Side-chain swaps in a minibinder against ribosomal protein uL23c

A tyrosine at the end of a helix marked the binding site on the large ribosomal subunit protein uL23c of Ostreococcus tauri. The starting design, a 66-residue minibinder, met this site with its first two helices. All structures and binding effects were computed rather than measured.

Target sequence: MIDFIQRVVVTQKSTMLLESERYTFDVDVNLSKTDIKTLIQDLYGVQVVAVNTHRLPRRKTRFGGVKTRTKRAIIRLKNGDTLPIFD

Starting binder sequence: SPEIAVAIALALARDLGYPARIRQLRFPIRRLARRIRRKKRPSRSDIRTLELLREALAEVEEEANQ

In silico complex, binder last:
Amino acid sequence: MIDFIQRVVVTQKSTMLLESERYTFDVDVNLSKTDIKTLIQDLYGVQVVAVNTHRLPRRKTRFGGVKTRTKRAIIRLKNGDTLPIFD
Amino acid sequence: SPEIAVAIALALARDLGYPARIRQLRFPIRRLARRIRRKKRPSRSDIRTLELLREALAEVEEEANQ
Repeated sequence: MIDFIQRVVVTQKSTMLLESERYTFDVDVNLSKTDIKTLIQDLYGVQVVAVNTHRLPRRKTRFGGVKTRTKRAIIRLKNGDTLPIFD
Repeated sequence: SPEIAVAIALALARDLGYPARIRQLRFPIRRLARRIRRKKRPSRSDIRTLELLREALAEVEEEANQ
């Protein structure tokens, strides 16, 4: 079971935040971990130290067609690197 | 692939508000524009990615004004 301790509480001043920034997003299942890492590093100029993915359950449509499968990607950046999601 | 690069940029802030969605597009636009300006022969892939990112930004900005 994934442990919830991976989050560092920002109010914990004595240890300073040393953990890497983590970002979670959904992508096409056919996109490899290497593709995700390479594209994010090139687009944002950051170093990606880890990429983890897991598939999401497929959701059937009312019309019976095959929905595009997605997977959830979790990336970790090198300490000090961030994405411009917050100002 | 330019199209995949844009899809990743959009996915990173999909569930966030418009300021975050705009920032996550503007940043790679600025990087690519600077890279293209510095090269004597910029790659077609970089140019195409910049075009697609600018189109995506315009769509997000238009959506934000509705």

The binder's first helix lay against target F25, L31, L39, I40 and L43, while its second covered the tyrosine, Y44, and the loop around target I85. Every swap was made in the binder, and each variant was compared with the template, the best design up to that point.

(1) Swapping F to M at position 27 and R to M at position 35 greatly reduced predicted binding. F27 had rested on target Y44 and P84, and R35 had formed a salt bridge with target D42. The variant could not be placed reliably, and the cost of removing the ring could not be separated from that of removing the charge.

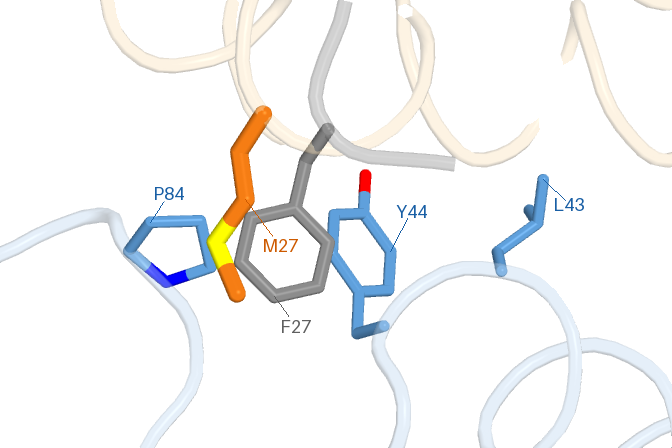
F to M at position 27 near target L43, Y44 and P84, with the old side chain gray, the new one orange and target residues blue. These views use one predicted model apiece and draw its polar contacts as dashes; a bond that most other predictions lack is treated as absent in the text.

(2) F in place of L at position 12 was computed to be highly unfavorable. In the first helix, L12 had sat among target F25, Y44 and L83. No dependable binding mode emerged, perhaps because a rigid ring fitted that space poorly.

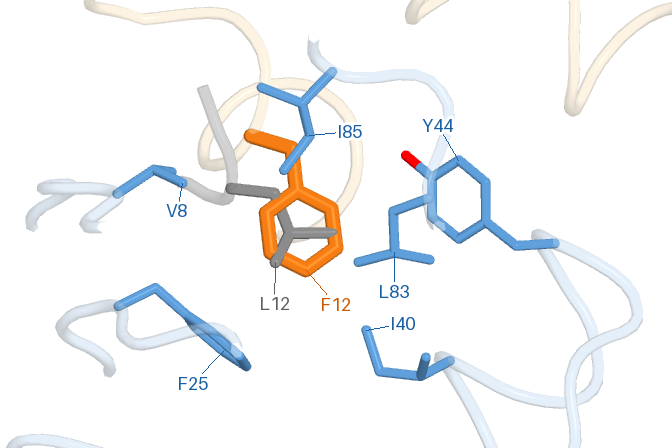
L to F at position 12, amid target F25, I40, Y44 and L83.

(3) With L to M at position 12, the design ranked worse. Methionine kept target F25 and L83 but exchanged Y44 for I40, and binder R31 lost its hydrogen bond to the target L43 backbone. Shape, and not just hydrophobicity, appeared to matter here.

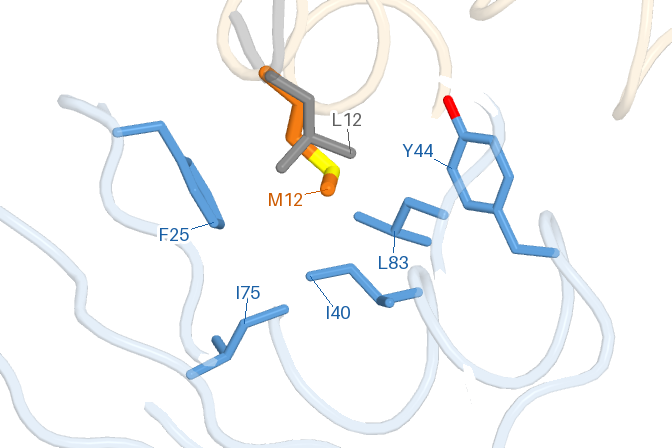
L to M at position 12, beside target F25, I40, Y44 and L83.

(4) Swapping I to L at position 8 and E to R at position 62 improved predicted binding. Leucine retained the first helix's contacts with target L39 and I40 and reached F25 instead of L31. Position 62, in the third helix, made no lasting contact before or after. The repacking was the likelier cause, although neither swap was tested alone. Both entered the template.

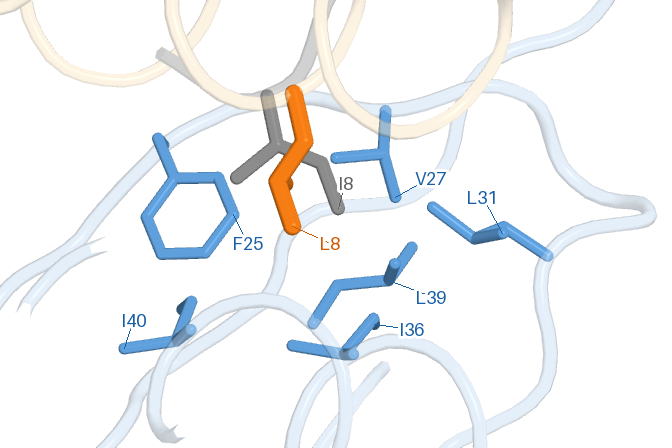
I to L at position 8, among target F25, L31, L39 and I40.

(5) The variant with I to K at position 4 and L to I at position 32 came out ahead in the prediction. I4 had leaned on target L31 and L39, whereas lysine kept L31 and formed a salt bridge with D35. I32, in the second helix, only grazed target L43. Binder L8 also picked up target L31, while binder Q24 stopped packing against Y44. The new charge pair plausibly helped, and both swaps were carried forward.

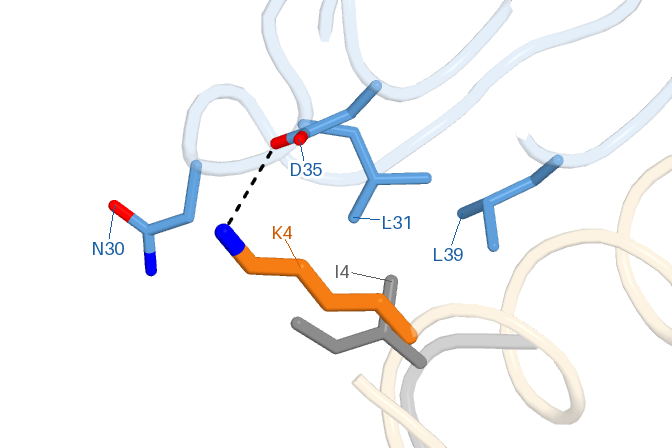
I to K at position 4, near target L31, D35 and L39.

(6) Q to M at position 24 was computed to be favorable. Glutamine, in the second helix, had hydrogen-bonded to target Y44 through both backbone and side chain. Methionine kept the backbone bond and nestled against target Y44, L83, P84 and I85, suggesting that this largely nonpolar patch preferred a hydrophobic partner. Binder L8 gained target I36, L12 traded L83 for I40, and R23 gained F86. This variant became the template.

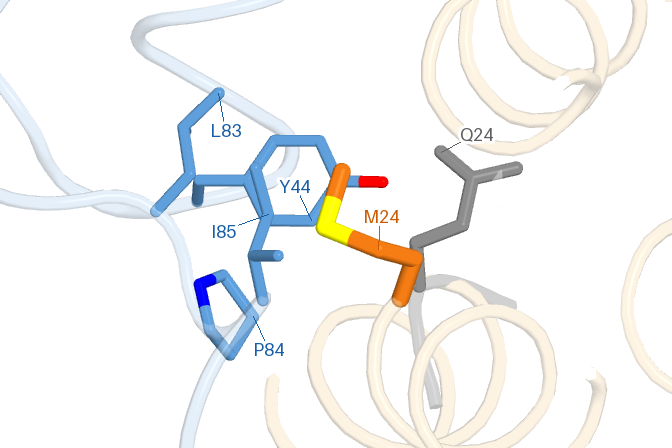
Q to M at position 24, with target Y44, L83, P84 and I85.

(7) Swapping S to T at position 1 and K to H at position 4 gave what was expected to be a weaker binder. The terminal serine's faint contact with target L39 disappeared. Histidine lay on target L31 without the D35 salt bridge, and binder L8 lost target I36. The shorter, mostly neutral histidine was probably a poor substitute for lysine, though the swaps were not separated.

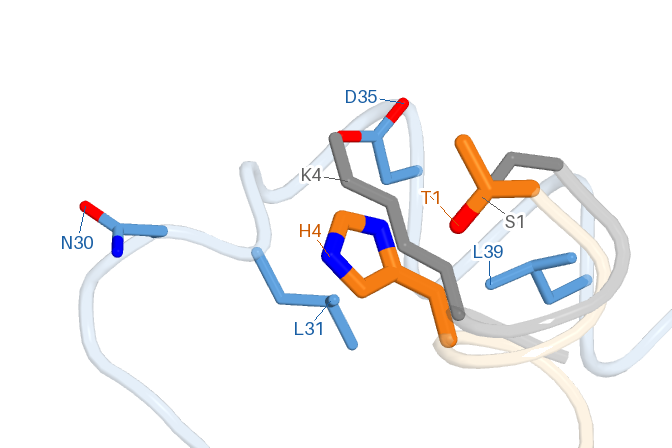
K to H at position 4 and S to T at position 1, with target L31, D35 and L39.

(8) L to F at position 12, now on the updated template, again ranked far worse. The ring kept leucine's contacts with target F25, I40 and Y44 and added L83, while binder L8 lost target I36. These contacts did not explain so large a drop, but crowding was a possibility.

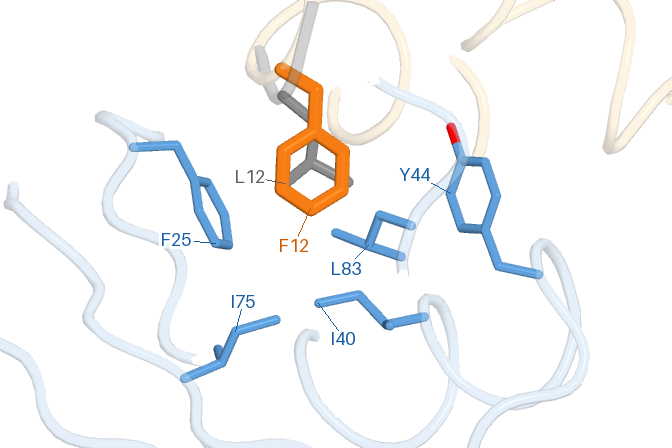
L to F at position 12, surrounded by target F25, I40, Y44 and L83.

(9) Predicted binding fell sharply with L to Y at position 12 and F to I at position 27. Tyrosine kept target F25 but left I40 and Y44 for L83 and I85, while I27 still touched Y44 and P84. Binder L8, A20 and R23 lost target I36, I85 and F86, respectively, although R23 gained a hydrogen bond to the P84 backbone. The result was consistent with a poor fit for rings at position 12, but I27 may have contributed.

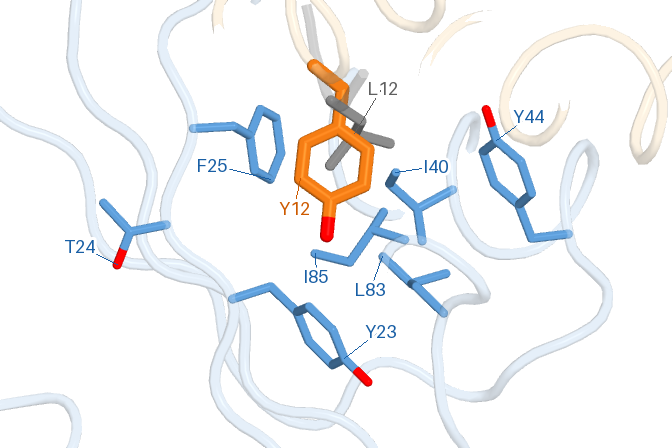
L to Y at position 12, near target F25, I40, Y44, L83 and I85.

(10) The variant with K to R at position 4 and L to N at position 8 came out far behind in the prediction. Arginine, despite its charge, did not maintain the bridge to target D35. Asparagine touched target L31, D35 and L39 but gave up F25, I36 and I40. The binder shifted, and its A5, L12 and L16 lost target L43, Y44 and I85, respectively. A polar amide in this hydrophobic patch was a likely, though not isolated, cause.

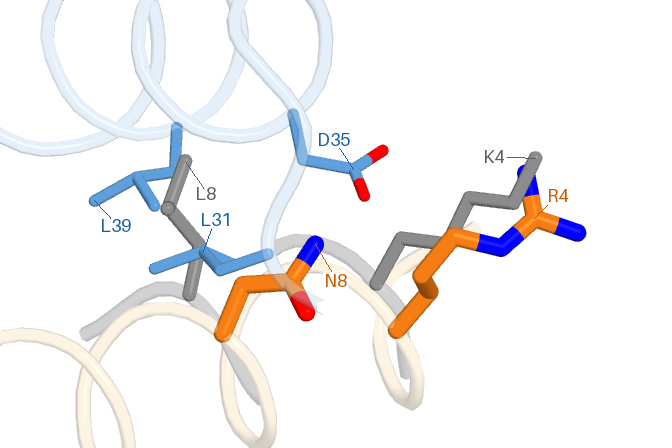
L to N at position 8 and K to R at position 4, near target L31, D35 and L39, with the old binder laid onto the new pose.

(11) K to A at position 4 with M to N at position 24 was computed to be unfavorable. Alanine merely brushed target L31 and L39 and could not pair with D35. Asparagine hydrogen-bonded to target Y44, much as glutamine had, but abandoned L83, P84 and I85. Either loss could have lowered the ranking.

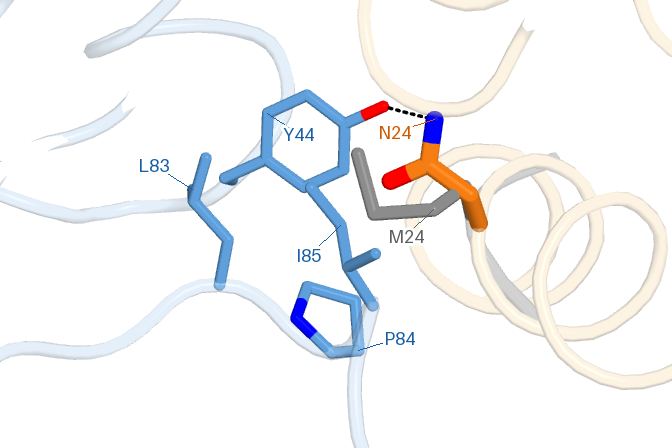
M to N at position 24, beside target Y44, L83, P84 and I85.

(12) S to A at position 1 left predicted binding essentially unchanged. Both residues only skimmed target L39, so the serine hydroxyl apparently contributed little. The template kept serine.

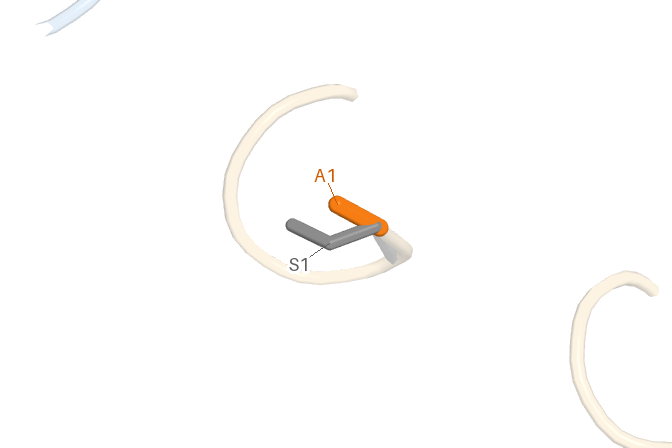
S to A at position 1, with no target residue close enough to be drawn.

(13) With F to Y at position 27, the design ranked about level. Either ring rested on target Y44 and P84, and the added hydroxyl found no partner on the target. Phenylalanine was retained.

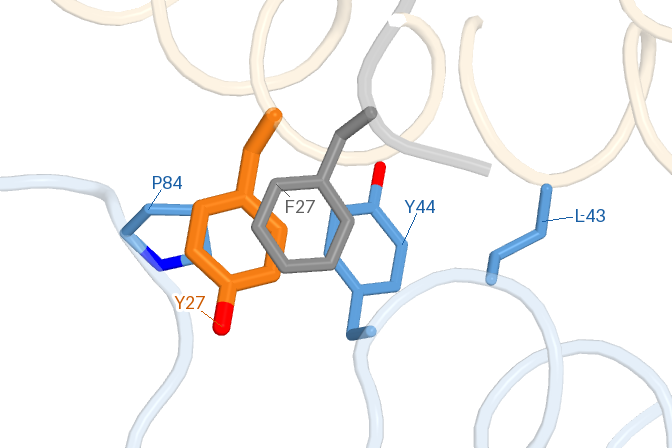
F to Y at position 27, next to target L43, Y44 and P84.

(14) Swapping K to P at position 4 and A to T at position 20 reduced predicted binding. Proline made only light contact with target L31 and L39, without the D35 salt bridge, and binder L8 lost target I36. Threonine, in the second helix, kept alanine's contact with target I85 and added a hydrogen bond to its backbone. Any benefit from that bond was apparently outweighed.

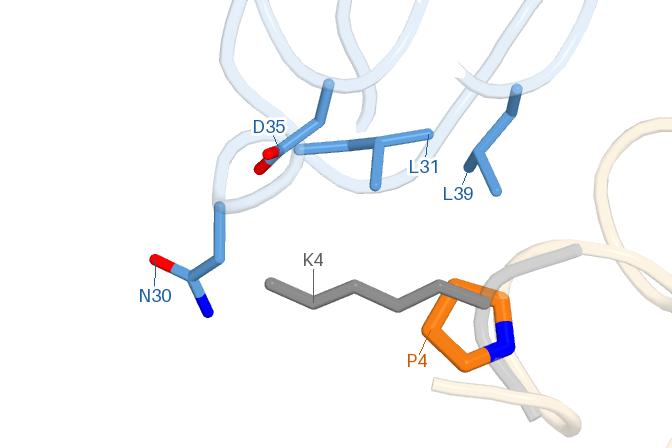
K to P at position 4, near target L31, D35 and L39.

(15) P to F at position 28 was expected to give a much weaker binder. Proline, within the second helix, had fitted against target L43 and Y44. The variant found no convincing position on the target, possibly because the large ring lacked room.

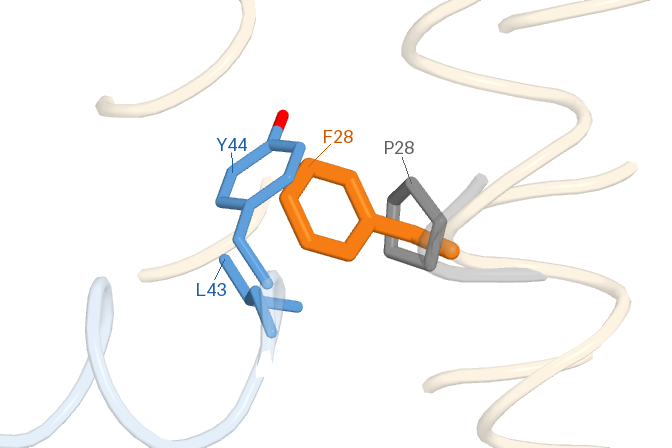
P to F at position 28, by target L43 and Y44, with the variant laid onto the earlier design's pose.

(16) L to V at position 8 was computed to be roughly neutral. Valine held target L31, L39 and I40 but no longer reached F25 or I36. Binder L12 regained target L83 and binder R23 formed a salt bridge with target D87, which may have compensated. The template kept leucine.

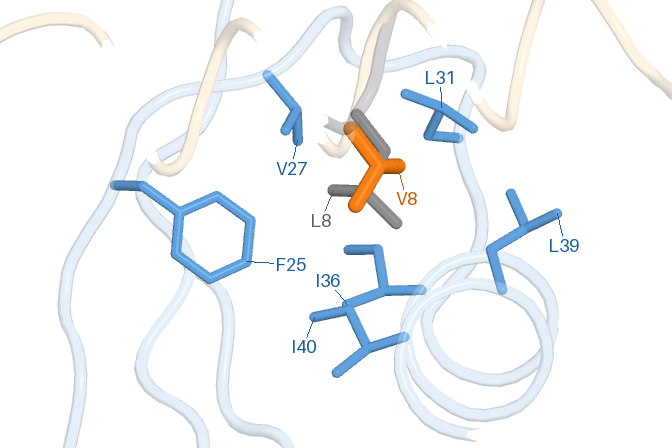
L to V at position 8, among target F25, L31, I36, L39 and I40.

The best design overall was variant 6, which ranked far better than the start and had a confidently modelled interface. It carried I to K at position 4, I to L at position 8, Q to M at position 24, L to I at position 32 and E to R at position 62.

Final binder sequence: SPEKAVALALALARDLGYPARIRMLRFPIRRIARRIRRKKRPSRSDIRTLELLREALAEVEREANQ

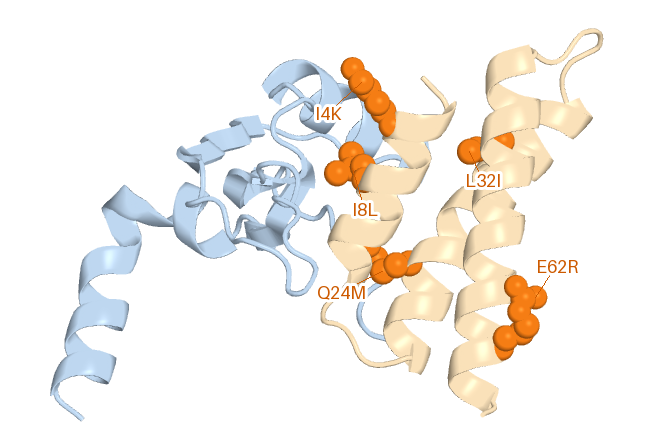
The whole final complex, with the target pale blue, the binder pale orange and the side chains that differ from the start as orange spheres.

Against this target, the predictions favored a well-fitted hydrophobic core with polar contacts at its edges. Binder position 8 suited an aliphatic residue, L or V, against target L31, L39 and I40, and position 12 suited leucine against F25 and Y44. Around target Y44 and P84, the preferred binder residues were methionine at 24, F or Y at 27 and the compact proline at 28. Lysine at 4, paired with target D35, was favored, although every swap there came with another. Binder R14 and R35 formed salt bridges with target D26 and D42, and R23 and R31 bonded to the target backbone, but none was tested individually. The predictions argued against F, Y or M at 12 and a bulky ring at 28 and, less firmly because the swaps were paired, against polar amides at 8 and 24.